Mutating an antibody Fv against a Salmonella enterica Ldh family oxidoreductase

Target, possibly a single domain of the Ldh family oxidoreductase: MKVAFEELKGAFYRVLRSRNIAEDTADACAEMFARTTESGVYSHGVNRFPRFIQQLDNGDIIPDAKPQRVTSLGAIEQWDAQRAIGNLTAKKMMDRAIELASDHGIGLVALRNANHWMRGGSYGWQAAEKGYIGICWTNSIARSE

Starting Fv, with each chain numbered sequentially: VH: EVQLVQSGAEVKKPGESLKISCKGSGYTFTLYQIHWVRQAPGQRLEWMGSINPADGETAYNQKFKDRFVFSLDTSVSTAYLQISSLKAEDTAVYYCARVNVNALDYWGQGTTVTVSS VL: DIQMTQSPSSVSASVGDRVTITCSASQGDVKVINWYQQKPGKAPKLLIYHANKLQSGVPSRFSGSGSGTDFTLTISSLQPEDFATYYCQYMHRSTITFGGGTKLEIK

In silico complex, binder last:
């Protein structure tokens, strides 16, 4: 069945707005979920969206939180995600890594207190589209590494 | 007009059981968790736990793990609190409320429960 | 494990006064706090969500502020209908913690 991208994004957006998520944040988040679903990655798109809403309601995700830089050493930075929305945060951190790479030849951003990134491949493509090699790694299980 | 309407006041004797209902209307019931909050006479609000209508998942305050059971009938958009083996200390007003991004944005009117010998 | 301590436990003030109620967390990982008003014999009512956002239908004389471990609810010009008990609330991993409440008496 051909479901318009705009219909799917609209449904996600309405649910996010019912949770009083700011318009900019709701639009960006709905777009990312719709894009992931449109590309056929349902496990991190439409099928993940109910759990994402549950995490918002449980206080696991803090929608107004913003990542904060903790440490800076040249091309290497450590950031605290402050339990912000995971996919939006991952996108911002890759943008930051690209900025560092433009200045230093390489950029590395490590992130703690982060929520699930959804589709990890999205951020590699983000870097490639700007002419960089993007390497992403995350621990989906809390391990001592 | 989101509303949560609870069942009426109960007067019970120790050892009896009761079941409080909380019917939601004006919103999609399965999209919001229901939380239960107790308030003994003259006391503070006390969180008892929650139930998620989407999958039936519950969370209980450790204090209330024993005699208190949350349940649902999603076909009639209703959450239930069952209290068994009632004690005098269970005398309180019991509220249901729905959560919206970690806030309890709408509350039921409360159900007054009196347990006396 | 996070406890919310409210102060003062009670306050008496006149119509038109500015009133501030404080809520302090026992640990520094509290990012979001909510405020409720409860009148005698009535259910609590959400006033402020996420520290500083006003719930729909709540008068603008109510405001919230704070971050980290310390949060405040302010009533800029007290009205007779503001006689109530006020509670702060935090939520983490499906667990809710309420403050002890602040009883506000209007003279």
């Amino acid at each position: 069945m051909k479901v318009a991208f705009e219909e799917l994004k609209g449904a996600f957006y309405r649910v996010l707005r019912s949770r009083n998520i700011a318009e900019d944040t709701a639009d960006a988040c709905a777009e990312m979920f719709a894009r992931t679903t449109e590309s056929g990655v349902y496990s991190h798109g439409v099928n993940r969206f109910p759990r994402f809403i549950q995490q918002l309601d449980n206080g696991d995700i803090i929608p107004d939180a913003k990542p904060q830089r903790v440490t800076s050493l040249g091309a290497i930075e450590q950031w605290d995600a402050q339990r912000a929305i995971g996919n939006l945060t991952a996108k911002k951190m890759m943008d930051r890594a690209i900025e560092l790479a433009s200045d230093h030849g390489i950029g590395l951003v490590a992130l703690r207190n982060a929520n699930h990134w959804m589709r990890g491949g999205s951020y590699g493509w983000q870097a490639a589209e700007k002419g960089y090699i993007g390497i992403c790694w995350t621990n989906s299980i809390a391990r001592s590494e | 007009e989101v509303q949560l309407v609870q069942s009426g006041a109960e007067v019970k004797k120790p050892g009896e059981s009761l079941k409080i209902s909380c019917k939601g209307s004006g919103y999609t019931f399965t999209l919001y968790q229901i939380h239960w909050v107790r308030q003994a006479p003259g006391q503070r609000l006390e969180w008892m736990g929650s139930i998620n209508p989407a999958d039936g998942e519950t969370a209980y305050n450790q204090k209330f793990k024993d005699r208190f059971v949350f349940s649902l009938d999603t076909s009639v958009s209703t959450a239930y609190l069952q209290i068994s083996s009632l004690k005098a200390e269970d005398t309180a007003v019991y509220y249901c409320a729905r959560v919206n991004v970690n806030a309890l944005d709408y509350w039921g009117q409360g159900t007054t429960v009196t347990v006396s010998s | 494990d996070i406890q919310m301590t409210q102060s003062p436990s009670s306050v008496s003030a006149s119509v038109g006064d500015r009133v501030t109620i404080t809520c302090s967390a026992s640990q520094g990982d509290v990012k979001v706090i909510n405020w409720y008003q409860q009148k005698p014999g009535k259910a609590p009512k959400l006033l402020i969500y996420h520290a500083n956002k006003l719930q729909s239908g709540v008068p603008s004389r109510f405001s919230g502020s704070g971050s980290g471990t310390d949060f405040t609810l302010t009533i800029s010009s007290l009205q007779p209908e503001d006689f109530a008990t006020y509670y702060c609330q935090y939520m983490h991993r499906s667990t809710i913690t309420f403050g002890g409440g602040t009883k506000l008496e209007i003279k």

Every structure and effect described here comes from computer prediction, and none has been measured.

1. Do H:E57Q and H:V101N together reduce the binder's predicted affinity for the target? Prediction: Yes, they reduce it sharply. The prefixes H: and L: mark the binder's heavy and light chains, and target residues have none. In the starting design, H:E57 in CDR-H2 hydrogen-bonds to Q54. H:V101 in CDR-H3 rests against R19, L56 and P63, while its backbone bonds to D57. The double mutant cannot be placed reliably on the target. A polar asparagine may be ill suited to the valine's largely nonpolar surroundings, but the mutations come together, so neither can be singled out. The starting design remains the running best.

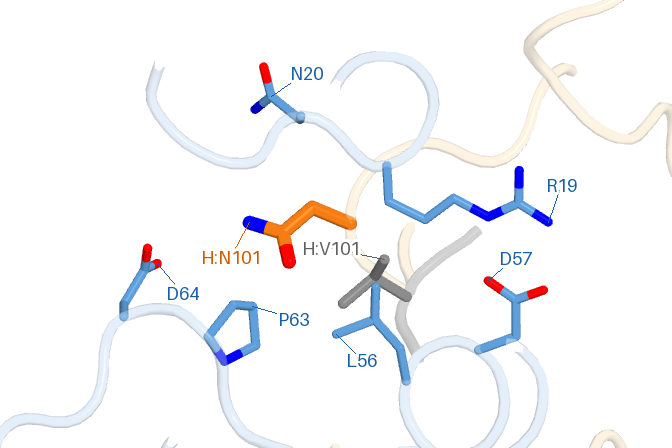
H:V101N is shown with R19, N20, L56, D57, P63 and D64, with the old side chain gray, the new one orange and target residues blue. These views use one predicted model apiece and draw its polar contacts as dashes; only those that persist from model to model count as bonds in the text.

2. Is predicted binding to the target worse or better with L:H50K? Prediction: Much worse. L:H50 in CDR-L2 only grazes D64. A lysine might seem a natural partner for that aspartate, yet the mutant has no dependable binding arrangement. So faint an original contact does not explain so large a loss. The histidine stays.

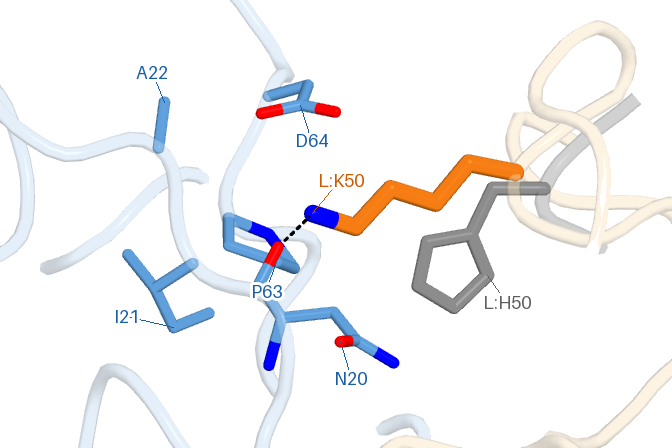
L:H50K is shown with target residues N20, I21, A22, P63 and D64.

3. What does H:V99N do to the modelled strength of the complex? Prediction: It weakens it greatly. H:V99 in CDR-H3 lies against D57, and with asparagine there the model finds no convincing way to dock the Fv. Although D57 is charged, its neighbor here may need to be compact and nonpolar, perhaps to support the shape of the loop. The valine is kept.

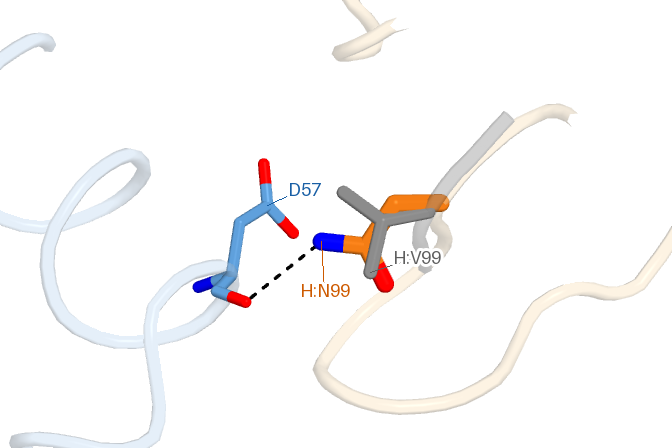
H:V99N is shown with target residue D57.

4. Were the binder to carry L:H92R, how would it fare against the target relative to the running best? Prediction: Likely better. L:H92 in CDR-L3 hydrogen-bonds to R83. The arginine instead lies against R83, bringing like charges close. Arginines can stack their flat guanidinium groups despite the repulsion, and such packing may account for the gain. L:H92R is carried forward.

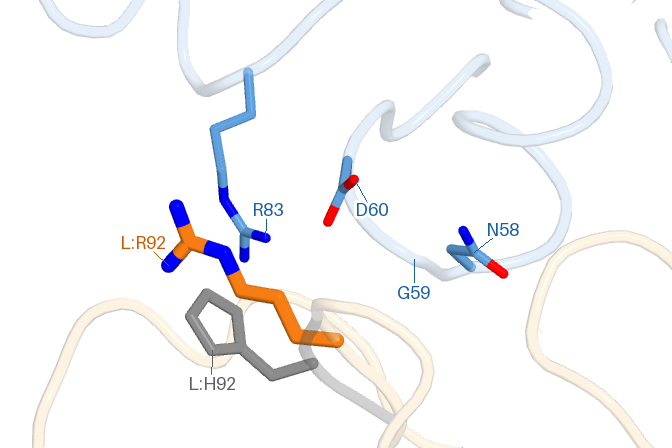
L:H92R is shown with target residues N58, G59, D60 and R83.

5. Does H:N100L reduce the binder's predicted affinity for the target? Prediction: Yes, it reduces it. H:N100 in CDR-H3 leans on R19 and forms a hydrogen bond with the backbone of S18, both in a target helix. Leucine is similar in size and still meets R19, but its side chain cannot hydrogen-bond. The missing bond to S18 is the likely cost, and the mutation is dropped.

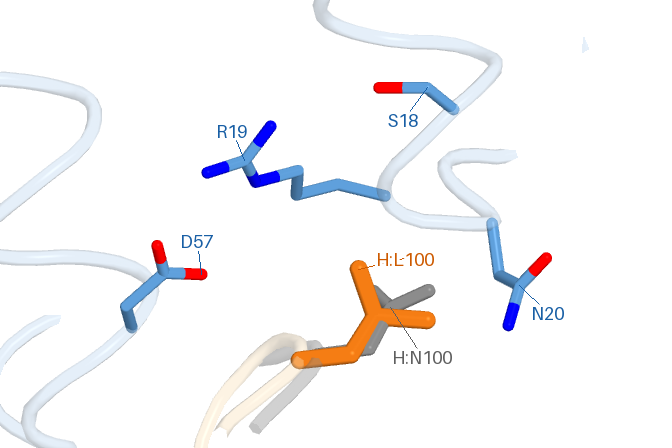
H:N100L is shown with target residues S18, R19, N20 and D57.

6. Is predicted binding to the target worse or better with L:R93S? Prediction: Neither; it is about the same. In the running best, L:R93 in CDR-L3 uses its backbone to bond with N58 and D60. Serine keeps those bonds and adds its own to D60, while L:R92 gains a salt bridge to D60. Meanwhile, H:Q33 and L:S94 each lose a hydrogen bond to N58. The gains and losses may cancel, and the running best keeps L:R93.

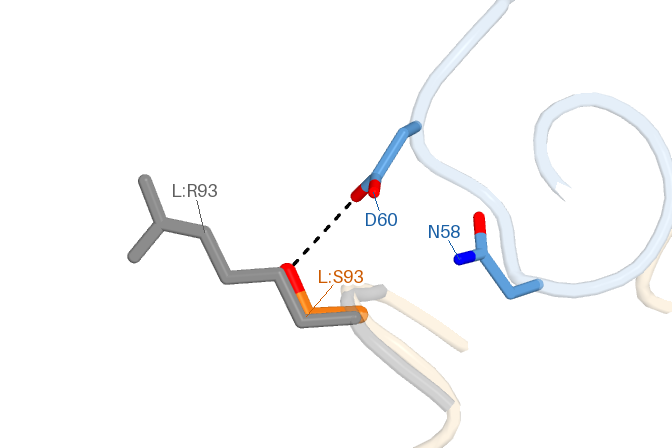
L:R93S is shown with target residues N58 and D60.

7. What does H:N100R do to the modelled strength of the complex? Prediction: It weakens it severely. The asparagine's contacts with S18 and R19 give way to a complex too uncertain to interpret. Arginine can donate hydrogen bonds, but it is much longer and would bring positive charge near R19. Together with the leucine result, this suggests that the site prefers a short, neutral, polar side chain. H:N100 stays.

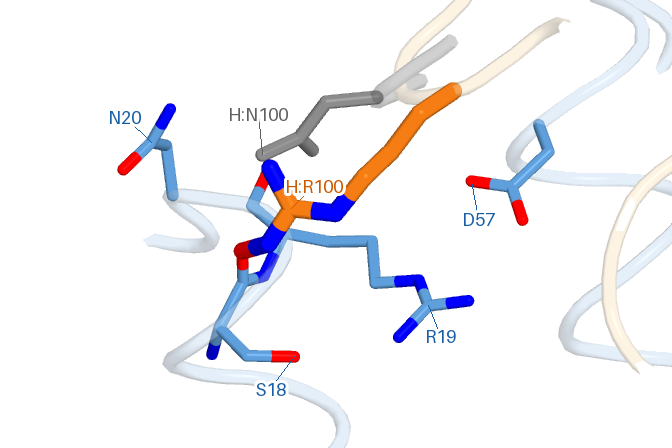
H:N100R is shown with target residues S18, R19, N20 and D57.

8. Were the binder to carry L:V30T, how would it fare against the target relative to the running best? Prediction: Likely on par. L:V30 in CDR-L1 has no lasting contact with the target at this stage. Threonine, similar in shape but bearing a hydroxyl, hydrogen-bonds to Q82, and its backbone bonds to R83. L:Y90 also gains a bond to R83. These additions bring no clear benefit, possibly because they replace equally good bonds to water. The mutation is not adopted.

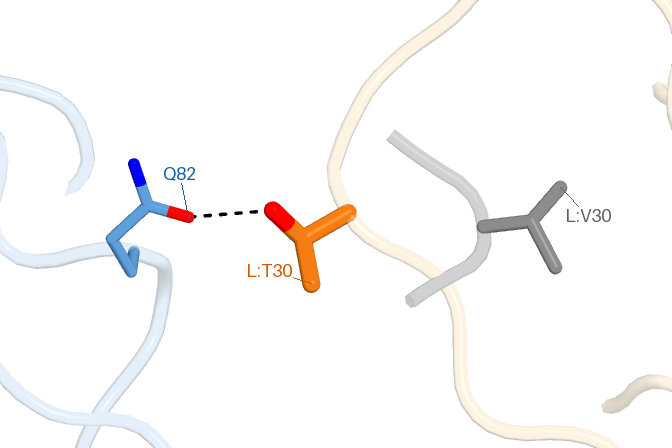
L:V30T is shown with target residue Q82, with the old binder superimposed on the new pose.

9. Does L:Y49E reduce the binder's predicted affinity for the target? Prediction: Yes, by a wide margin. L:Y49 is a framework residue that only brushes N20 in the running best, and the glutamate variant yields no trustworthy complex. That slight contact cannot explain the drop. One possibility is that the aromatic ring supports neighboring loops in a way that a flexible, charged side chain cannot. The tyrosine is retained.

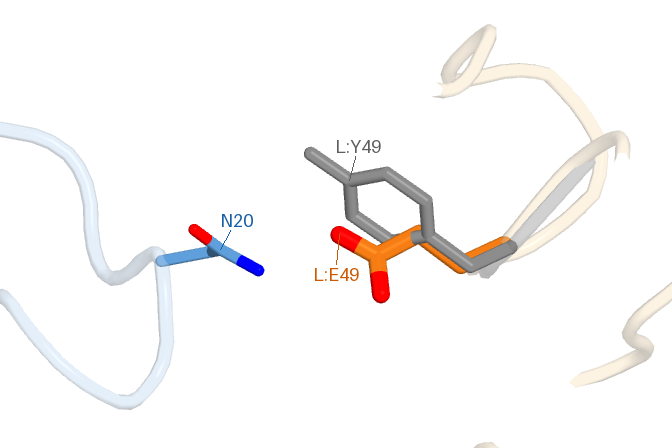
L:Y49E is shown with target residue N20, with the variant superimposed on the earlier design's pose.

10. Is predicted binding to the target worse or better with H:N102S? Prediction: Better. At this CDR-H3 position, asparagine and serine make the same main-chain hydrogen bond to the backbone of D57. The differences appear in the light chain, where L:R92 gains a salt bridge to D60 and L:S94 loses its backbone bond to N58. The smaller side chain may let the loops settle more favorably, though the contacts do not establish this. H:N102S joins L:H92R in the running best.

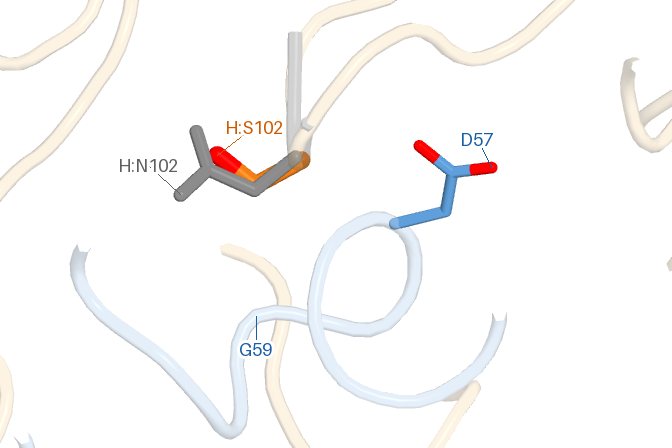
H:N102S is shown with target residues D57 and G59.

11. What does L:R92S do to the modelled strength of the complex? Prediction: It weakens it. L:R92 now both pairs with D60 and lies along R83. Serine is short and uncharged, and makes only glancing contact with N58 and R83. Closer packing of L:Y49 against N20 does not make up the difference. With arginine outperforming both histidine and serine, reach and positive charge appear to matter here. L:R92 stays.

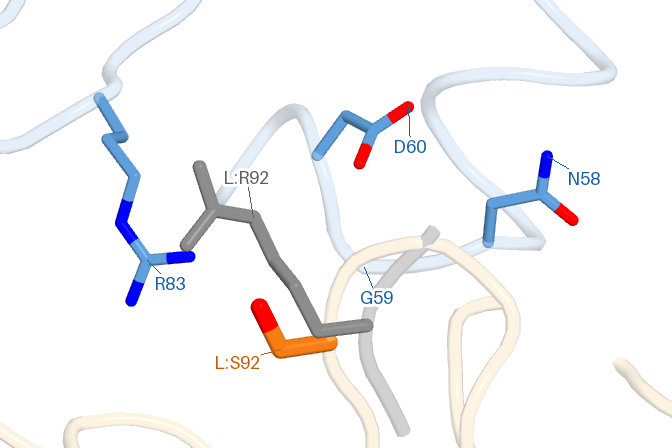
L:R92S is shown with target residues N58, G59, D60 and R83.

12. Were the binder to carry L:R93I, how would it fare against the target relative to the running best? Prediction: Likely worse. Isoleucine preserves the backbone bonds to N58 and D60, so the contacts leave the loss unexplained. Since serine is tolerated in trial 6, the arginine's charge seems dispensable. A branched, hydrophobic side chain may simply suit this polar spot less well. The mutation is set aside.

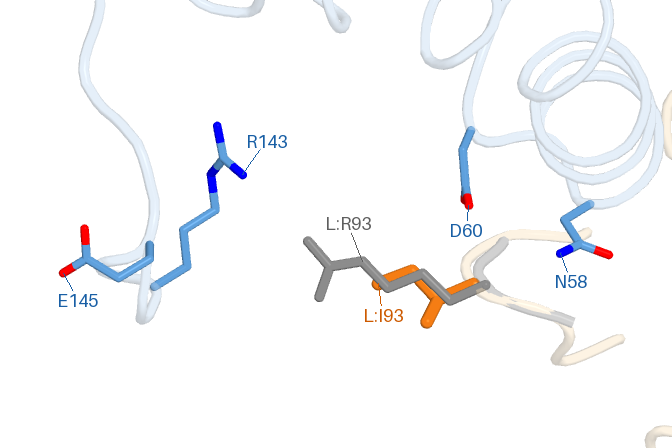
L:R93I is shown with target residues N58, D60, R143 and E145.

13. Do L:V32Y and L:M91S together reduce the binder's predicted affinity for the target? Prediction: No, they raise it. L:V32 in CDR-L1 touches I62, whereas the larger tyrosine spreads across I62, P63 and D64 and hydrogen-bonds to D64. In CDR-L3, L:M91 rests on D57 and N58, and serine trades that packing for a hydrogen bond to the N58 backbone. The main-chain bond with N58 also shifts from L:R93 to L:R92. The small serine may leave room for the ring, but neither mutation is tried alone, so the credit belongs to the pair. Both are carried forward.

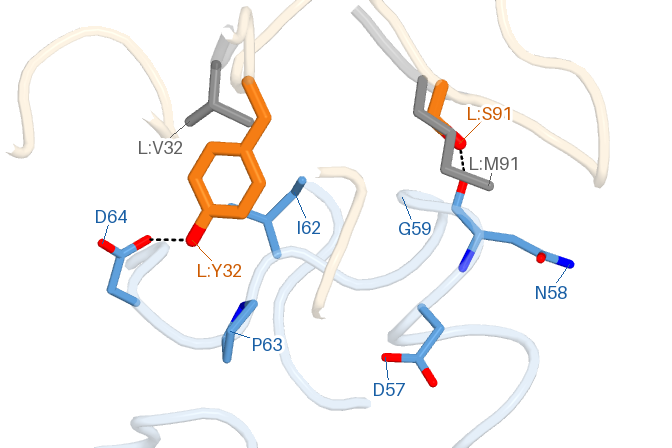
L:M91S and L:V32Y are shown with target residues D57, N58, G59, I62, P63 and D64.

14. Is predicted binding to the target worse or better with H:L31E? Prediction: Neither; it is essentially unchanged. H:L31 in CDR-H1 sits against V15 and bonds to R19 through its backbone. Glutamate keeps the backbone bond and loses the V15 contact, without forming a salt bridge to R19. The side chain here seems to contribute little, and the running best keeps its leucine.

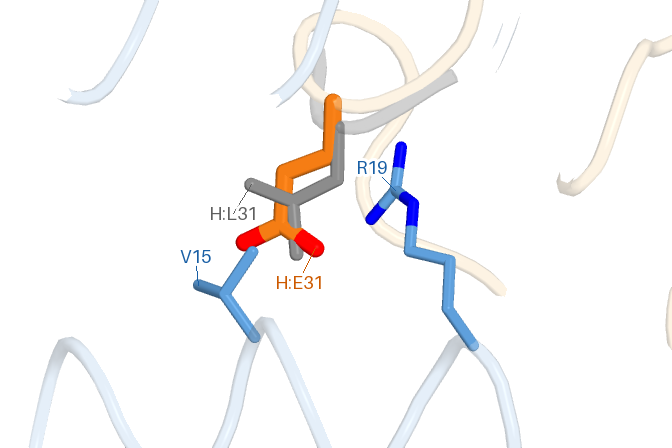
H:L31E is shown with target residues V15 and R19.

The best design overall comes from trial 13 and carries H:N102S, L:V32Y, L:M91S and L:H92R. It is predicted to bind far better than the starting design, although its modelled interface is only moderately certain.

Final Fv: VH: EVQLVQSGAEVKKPGESLKISCKGSGYTFTLYQIHWVRQAPGQRLEWMGSINPADGETAYNQKFKDRFVFSLDTSVSTAYLQISSLKAEDTAVYYCARVNVSALDYWGQGTTVTVSS VL: DIQMTQSPSSVSASVGDRVTITCSASQGDVKYINWYQQKPGKAPKLLIYHANKLQSGVPSRFSGSGSGTDFTLTISSLQPEDFATYYCQYSRRSTITFGGGTKLEIK

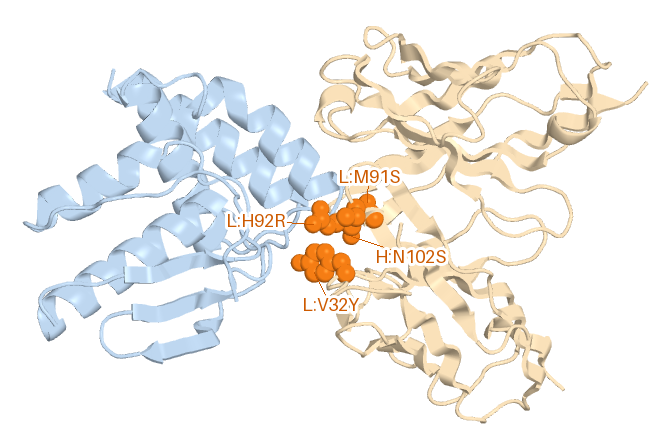
The whole final complex is shown with the target pale blue, the binder pale orange and the side chains that differ from the start as orange spheres.

What does this target want from a binder? Along the helical residues S18, R19, L56 and D57, the predictions favor a CDR-H3 of compact side chains: valine at H:99, asparagine at H:100 to reach the S18 backbone, and a small serine at H:102. H:V101 also packs here, though it is never mutated alone. H:Y32 adds contacts with S18 and R19, while H:Q33 and L:S94 hydrogen-bond to N58.

On the target's loops, the predictions favor a long, positive side chain at L:92, beside D60 and R83. They also favor the pairing of tyrosine at L:32, covering I62 through D64, with serine at L:91, bonding to the N58 backbone. L:K31 at I62 and Q82 and L:K53 at D64 support this region in the model, but are untested.

The predictions argue against asparagine at H:99, leucine or arginine at H:100, serine at L:92 and isoleucine at L:93. They also disfavor glutamate at L:49 and lysine at L:50, even though the original residues make little contact. L:30 and H:31 tolerate the substitutions tried, and extra hydrogen bonds alone do not guarantee stronger predicted binding.